# Nanobody design against a B12 binding domain-containing protein

Target sequence: MLEIAQSNTPYNRQFQALLEEVHSYDRTELMSLLDKALSAWQNDEMLPSQLFSIMNSIDKSVDKVIQTYRNAQPVFICSFSPIITMGALLSKVFLKVRLFDVRLINITSPTDLGLLIKTISSNAPLAVIFSFSLFHFIEMVSAGIKDLLSLKTTYYAGGVAFNLKPEMKHLLPGVVFPLDLFNLVDLLEIQVNE

Starting nanobody: EVQLQASGGGLVQAGGSLRLSCAASGSSFRILDMAWYRQSPGKERELVAKSFLKLKDYADSVKGRFTISNDAAKNTVDLQMNSLKPEDTAVYYCNAEYIDYRRPSGRPYNVWGQGTQVTVSS

Structure prediction before any mutation:
């Protein structure tokens, strides 16, 4: 049974009205808007383009209301595309509304991975998060995993590639695979409090 | 834990009005949305009206007759029901989606009130 088309239109109208006032929302309201939009998308009540638009609006607005981050160390999110993907954007905004200092790093080649290793060494991030959409990039990171694991940080991974081939998680020993974004936040909070 | 207390139901003649009220109580929480549902005997529970931030949404069968309003400071939601019809007879339930600040992720939860009977006589 195909259920995709019927679920998205009414929720889009509801969110468009909320977006007219998004610049007036505080951080908790922005977090509520994001969480509601994510729930709608997961229940097939929203198109990916609609979620992308909402996330961009929240991302721009939240920068104006954040005063301090909960931790001095940044969180790196690795994008395997020169254009930000849905997974990377969602991870960024989800963590940002929760007061993590998020920085995006583009990785499209082994040279970029070498630069990542240097960047981790220089910045000592709280965590590095890989969002994989293509199996090729899992294999590329796997080839460098020994060097990555020698660095003092925690690695998390997820993304649609693992939904398609869960067995590929075995290529990334020492990497943690959160159940969802809420689980990721819980894990990061544990690190912050230690 | 968050609890919801609904009130304001009763018996009214067709064409009359009632106002339902629902108050959320608890510690360390923030309401994301509040809604009213209703259930007639032999039917599934259906959404009547929903309030999320400034968004108000209504079932087609009640548009123009019912008005949902909320007071964020008091964590309450009211449903003003005008021009009542016998088919509005049901148990009315309030529902809230909320964030529990004791949890670091802020994962939302749902909670239901006990319901209040509305009976519209012809």
């Amino acid at each position: 049974m195909l259920e995709i088309a019927q679920s998205n239109t009414p929720y889009n109208r509801q969110f468009q009205a909320l977006l007219e006032e998004v610049h007036s929302y505080d951080r908790t309201e922005l977090m509520s808007l994001l969480d509601k939009a994510l729930s709608a998308w997961q229940n097939d009540e929203m198109l990916p383009s609609q979620l992308f638009s909402i996330m961009n609006s929240i991302d721009k607005s939240v920068d104006k209301v954040i005063q301090t981050y909960r931790n001095a160390q940044p969180v790196f999110i690795c994008s395997f595309s020169p254009i930000i993907t849905m997974g990377a954007l969602l991870s960024k905004v989800f963590l940002k509304v929760r007061l993590f200092d998020v920085r995006l790093i583009n990785i499209t080649s082994p040279t970029d991975l070498g630069l990542l290793i240097k960047t981790i060494s220089s910045n000592a991030p709280l965590a590095v998060i890989f969002s994989f959409s293509l199996f090729h990039f899992i294999e590329m990171v796997s080839a460098g995993i020994k060097d990555l694991l020698s660095l003092k940080t925690t690695y998390y991974a997820g993304g649609v590639a693992f939904n398609l081939k869960p067995e590929m998680k075995h290529l990334l020993p020492g990497v943690v695979f959160p159940l969802d974004l809420f689980n990721l936040v819980d894990l990061l909070e544990i690190q912050v409090n230690e | 834990e968050v609890q919801l207390q609904a009130s304001g139901g009763g018996l009214v003649q067709a064409g009359g009005s009632l106002r339902l009220s629902c108050a959320a109580s608890g510690s360390s929480f923030r309401i994301l949305d509040m809604a009213w549902y209703r259930q007639s005997p032999g039917k599934e529970r259906e959404l009547v009206a929903k309030s999320f931030l400034k968004l108000k949404d209504y079932a087609d069968s009640v548009k123009g007759r019912f008005t949902i309003s909320n007071d964020a400071a008091k964590n309450t939601v009211d449903l003003q029901m005008n021009s009542l019809k016998p088919e509005d007879t049901a148990v009315y339930y309030c529902n809230a989606e909320y964030i529990d600040y004791r949890r670091p992720s802020g994962r939302p939860y749902n909670v239901w009130g006990q319901g209040t009977q509305v009976t519209v006589s012809s």

All structures and binding outcomes here are computed predictions, and none has been checked by experiment.

## CDR2 and the neighbouring loops

The first mutant combines F52A in the nanobody's CDR2 with P104Y in CDR3, and predicted binding is reduced. In the starting design, F52 rests against target L18, S32 and K36, while P104 lies against target D186 and E189. The mutant has no reliable pose. Alanine probably leaves a gap where the ring sits, though the bulky tyrosine may also contribute.

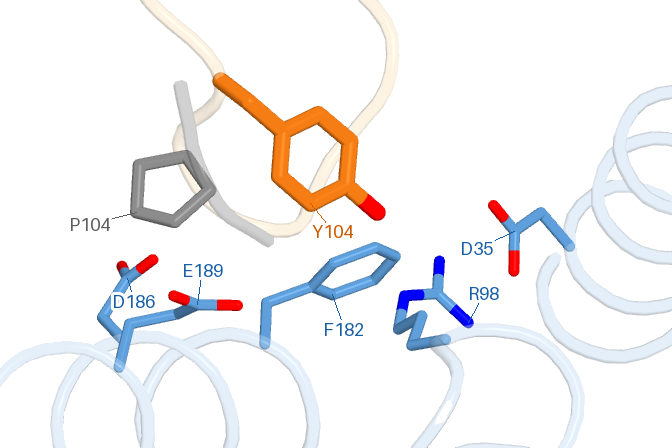
P104Y overlaid on the earlier pose near target D186 and E189, with the old side chain gray, the new one orange and target residues blue. Each close-up shows one of several predicted models, with close polar atoms joined by dashes; some don't hold up in repeat predictions, and the text doesn't count them.

With R30H in CDR1 and F52W, the nanobody is predicted to bind more weakly. R30 forms salt bridges with target D26 and E29, which a mostly neutral histidine would struggle to keep, and tryptophan may crowd the F52 site. The mutant's placement is too uncertain to check either idea.

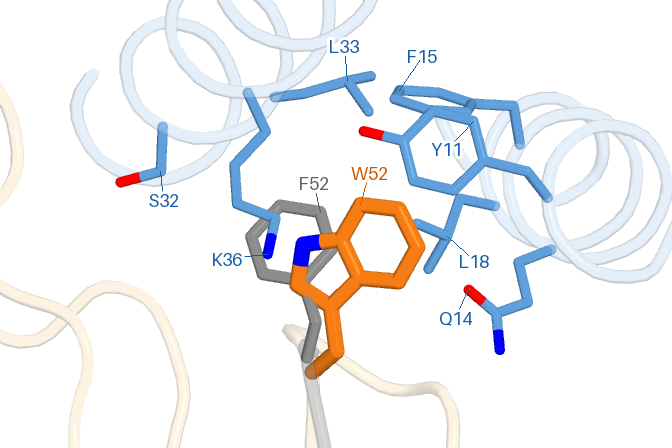
F52W among target L18, S32, L33 and K36.

K54D, in CDR2, reduces predicted binding. K54 lies along target E21 and forms a salt bridge with it, whereas the mutant finds no dependable binding position. Reversing the charge likely turns that attraction into repulsion.

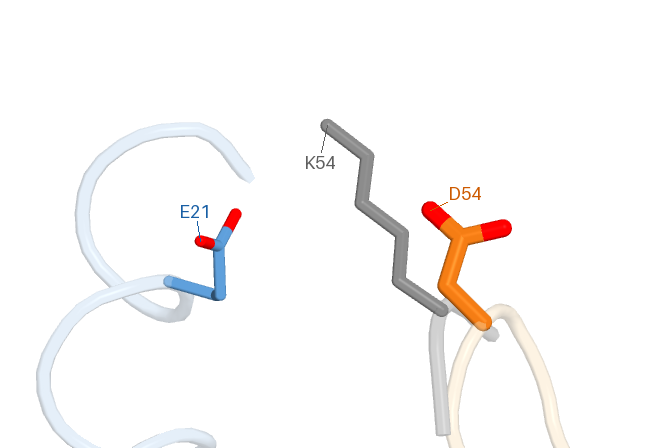
K54D beside target E21.

The CDR3 pair E97V and R107H is predicted to bind more weakly. E97 pairs with the charge of target K36, and R107 bridges to target D180 while leaning on F182. Losing these charges could explain the result, but the mutant's contacts are unresolved and neither mutation is tested alone.

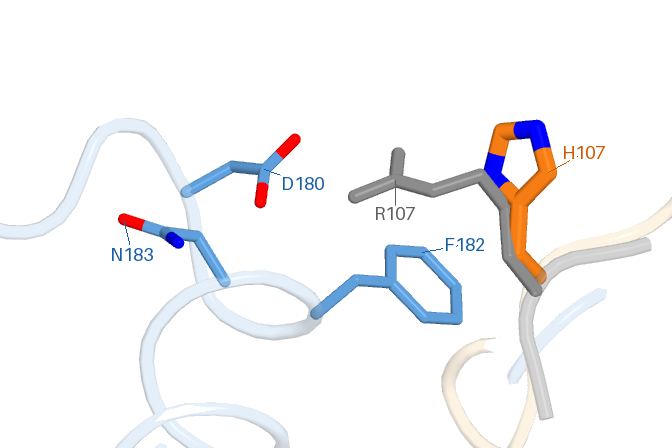
R107H overlaid on the earlier pose near target D180, F182 and N183.

For L53E, predicted binding is reduced. This CDR2 leucine nestles against target L18, Y25 and E29. The mutant cannot be placed with confidence, plausibly because glutamate brings a negative charge into a partly hydrophobic patch that already holds an acid.

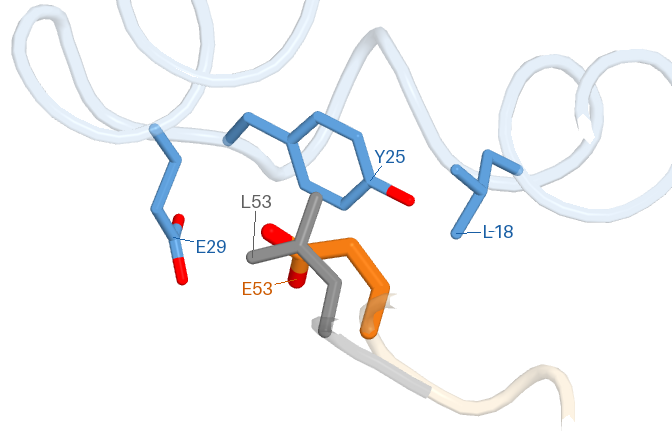
L53E overlaid on the earlier pose with target L18, Y25 and E29.

Combining D33N in CDR1 with L53F reduces predicted binding. Asparagine removes the charge behind D33's salt bridge to target K36, and phenylalanine may fit the leucine's site poorly. No trustworthy pose emerges, and either mutation could be responsible.

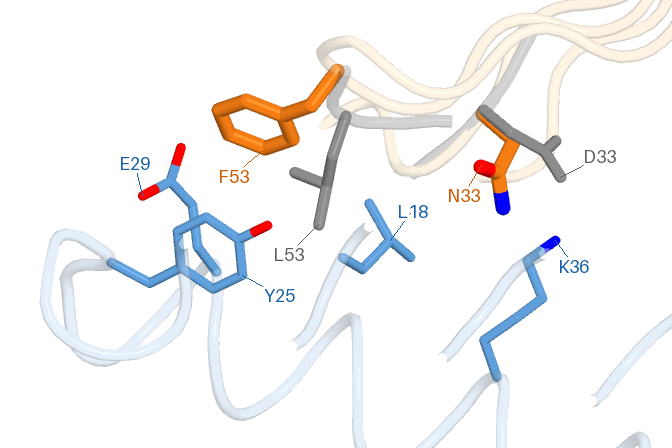
L53F and D33N overlaid on the earlier pose with target L18, Y25, E29 and K36.

The F52K mutant is predicted to bind more weakly, and its orientation is uncertain. Lysine gives up the ring's packing and would bring a positive charge near target K36. Together with the alanine and tryptophan mutants, this suggests that phenylalanine suits the site in both size and chemistry.

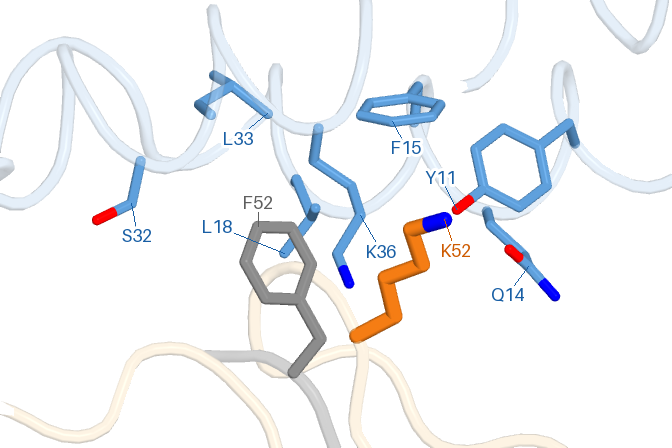
F52K overlaid on the earlier pose among target L18, S32, L33 and K36.

L55G leaves predicted binding essentially unchanged. L55, in CDR2, touches target Q14 and L18, whereas glycine only grazes L18. Elsewhere, binder E97 gains packing against target K36 and binder S105 loses it against target F182. The leucine's contacts appear dispensable, but the mutation is not kept, and the starting sequence remains the working design.

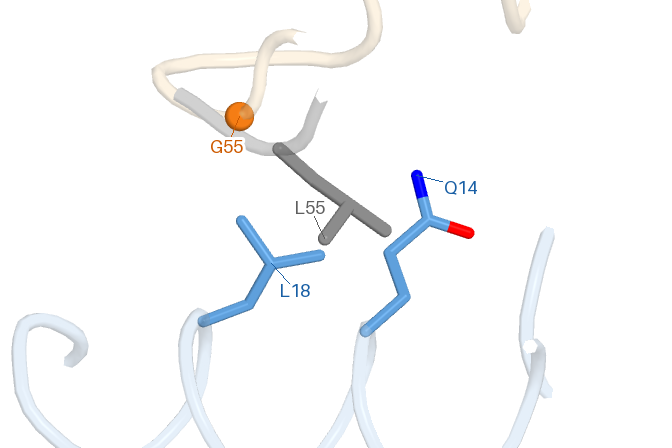
L55G next to target Q14 and L18.

K54R improves predicted binding. Where lysine pairs with target E21, arginine bridges to target E29, lies against Y25 and hydrogen-bonds to the side chain and backbone of S24. Its broad guanidinium group can engage several partners at once, which probably explains the gain.

The pose also shifts. Binder R30 leaves target D26 and T28 for M31, S32 and D35, and binder L53 loses its packing against target Y25. K54R enters the working design.

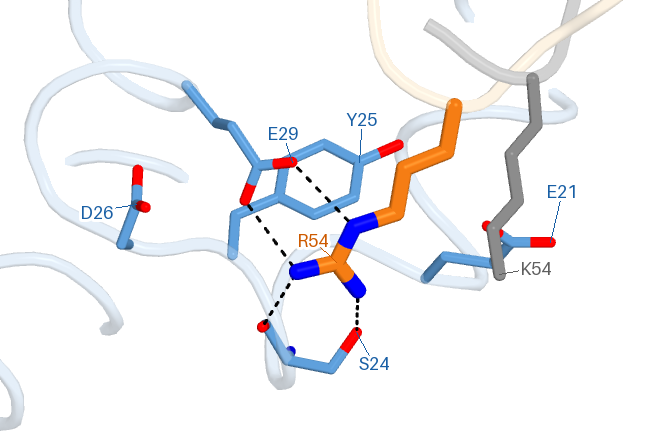
K54R with target E21, S24, Y25 and E29.

## Charged positions in CDR1 and CDR2, with CDR3

With R30N, predicted binding is reduced. In the shifted pose, R30 touches target M31, hydrogen-bonds to S32 and forms a salt bridge with D35. The shorter, neutral asparagine hardly reaches S32 or D35. Arginine's length and charge seem to outweigh the cost of sitting near the positive target R98.

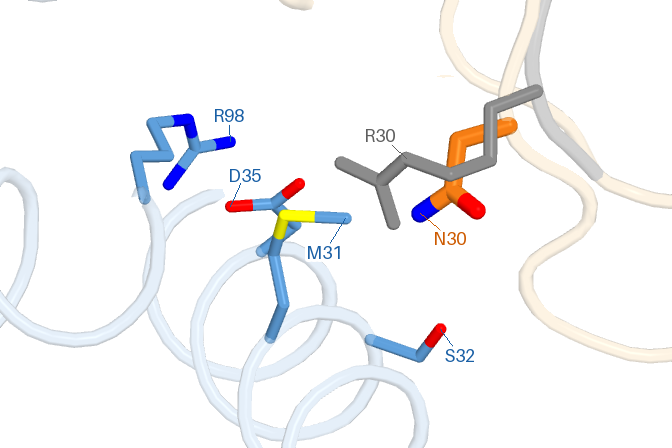
R30N near target M31, S32, D35 and R98.

The D33G mutant is predicted to bind more weakly. The salt bridge to target K36 disappears, and glycine makes no lasting contact in its place. Binder K50 no longer sits near the like charge of K36, but that relief apparently does not make up for the missing acid.

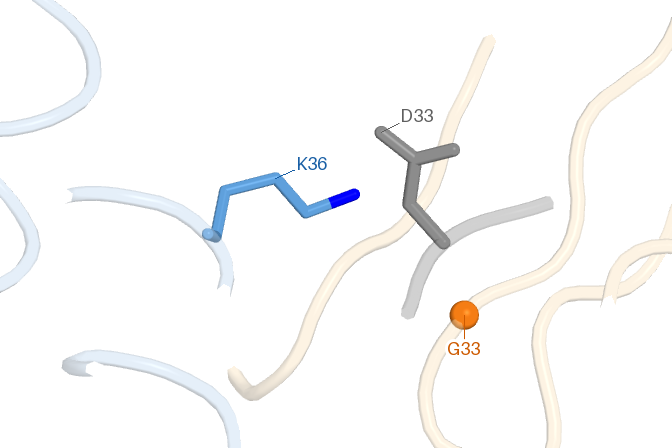
D33G beside target K36.

R54I together with G106Q in CDR3 reduces predicted binding, leaving no well-defined pose. Isoleucine cannot reproduce arginine's polar contacts with target S24 and E29. G106 only brushes target D180 and F182, and the effect of glutamine there cannot be separated from the loss of R54.

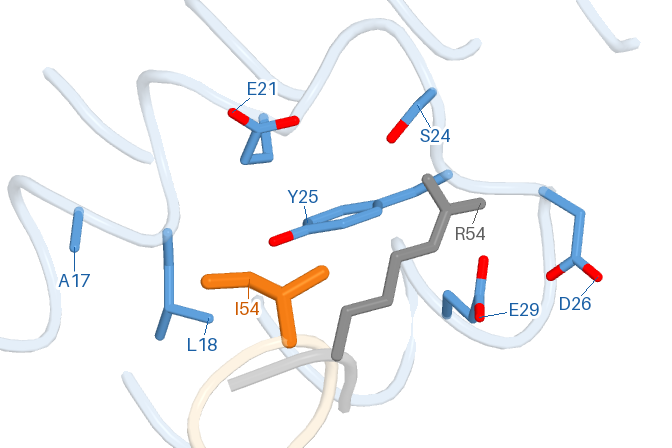
R54I with target E21, S24, Y25 and E29.

When D33E is paired with P108G in CDR3, predicted binding is greatly improved. The longer glutamate keeps the salt bridge to target K36 and adds a hydrogen bond to target Q14. At binder position 108, proline's packing against target S39 gives way to a backbone hydrogen bond with that residue, perhaps allowed by glycine's flexibility. Binder K50 is also no longer close to target K36. The gain belongs to the pair, and both mutations join K54R in the working design.

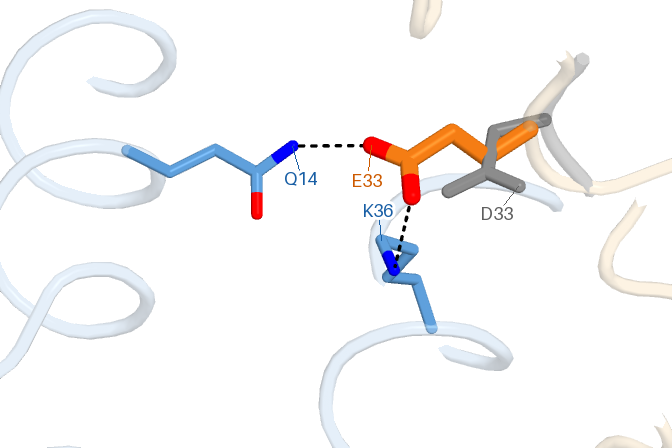
D33E with target Q14 and K36.

The E33W mutant is predicted to bind far more weakly. Tryptophan still lies against target K36, but the salt bridge and the hydrogen bond to target Q14 are gone, and binder F52 loses its packing against target L33. As with glycine, the likely problem is the missing negative charge, which added bulk does not replace.

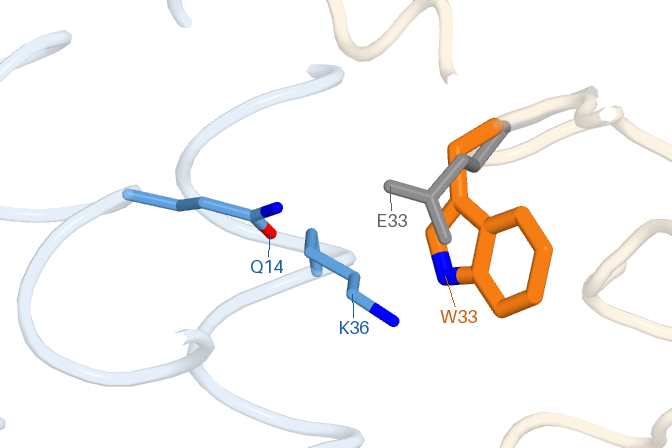
E33W with target Q14 and K36.

## Packing positions in CDR2 and CDR3

L53S with L55T sharply reduces predicted binding. In the working design, L53 fits against target L18, Y25, E29 and L33, whereas serine offers only a hydrogen bond to E29. T55 keeps contact with target L18 and trades packing against Q14 for a hydrogen bond to E21. The new polar contacts seem a poor exchange for hydrophobic packing. The earlier tolerance of L55G points toward position 53, although that test preceded the shift in pose.

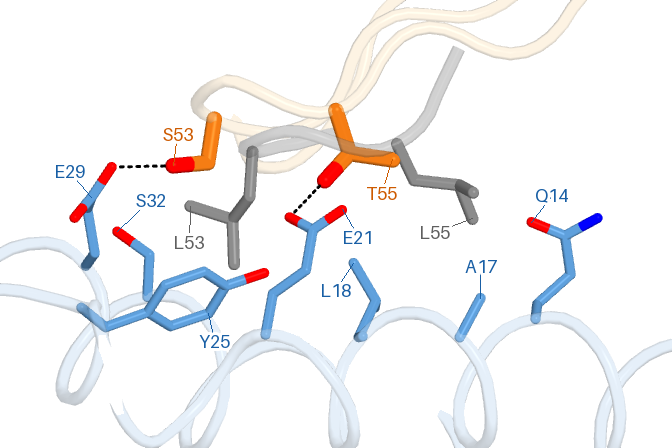
L53S and L55T near target Q14, L18, E21, Y25 and E29.

With G106L, the nanobody is predicted to bind more tightly. Glycine merely skims target L38, S39, Q42 and F182. Leucine settles against target Q42, F94, L181 and F182, and its backbone hydrogen-bonds to that of S39. Filling this largely hydrophobic patch is the likely benefit.

Binder R54 also gains a salt bridge to target E21, and the backbone of binder R107 bonds to target S39. Some contacts are lost, including binder L53 with target L18 and binder Y101 with target F182. G106L is carried into the working design.

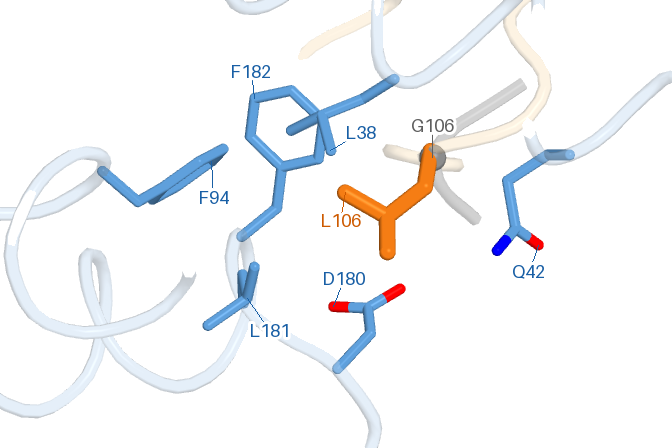
G106L among target Q42, F94, L181 and F182.

For L55I in CDR2 plus I99F in CDR3, predicted binding is greatly reduced. I55 touches target A17 and L18 instead of Q14 and L18, while F99 lies against target F182 just as isoleucine does. Binder L53 gains contact with target Y25, but binder R54 loses its bridge to target E21 and binder L106 loses target F94. These modest changes do not clearly explain so large a drop, and neither mutation is kept.

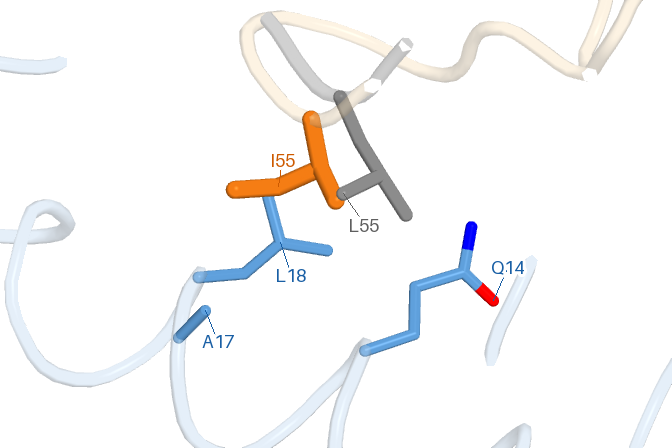
L55I beside target Q14, A17 and L18.

## The whole interface

The best design carries D33E, K54R, G106L and P108G. It has a confidently modelled interface and is predicted to bind far more tightly than the starting nanobody.

Final sequence: EVQLQASGGGLVQAGGSLRLSCAASGSSFRILEMAWYRQSPGKERELVAKSFLRLKDYADSVKGRFTISNDAAKNTVDLQMNSLKPEDTAVYYCNAEYIDYRRPSLRGYNVWGQGTQVTVSS

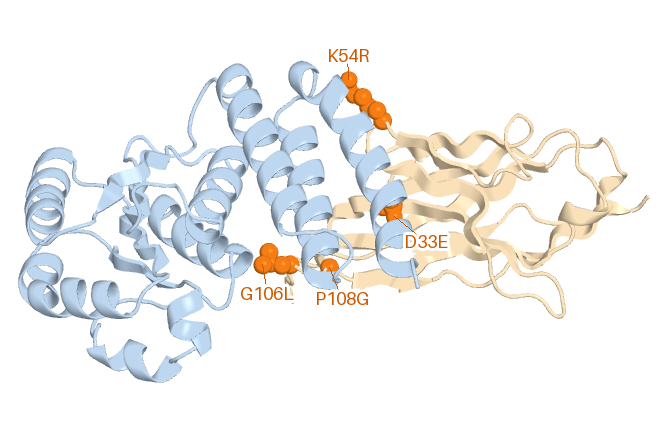
The final complex, with the target pale blue, the binder pale orange and the side chains that differ from the start as orange spheres.

The predictions favor charged side chains with enough reach to meet their partners on the target's helices. Arginine at binder position 54 engages target E21, S24, Y25 and E29, and arginine at binder position 30 reaches target S32 and D35. Target K36 is best met by an acid at binder position 33, glutamate in the best design, with binder E97 bridging to it as well.

For packing, they favor phenylalanine at binder position 52 against target L18, S32, L33 and K36, with leucine beside it at 53. In CDR3, leucine at 106 covers target F94, L181 and F182, while the loop's backbone hydrogen-bonds to target S39 and N43. Glycine at binder position 108 is supported only in combination with D33E.

The clearest things to avoid are charges at binder positions 52 and 53, an acid at 54, and loss of the charge at 30 or 33. Binder position 55 tolerates glycine in the starting design, but threonine and isoleucine there each appear in a double mutant with much weaker predicted binding, so leucine is the best-supported choice.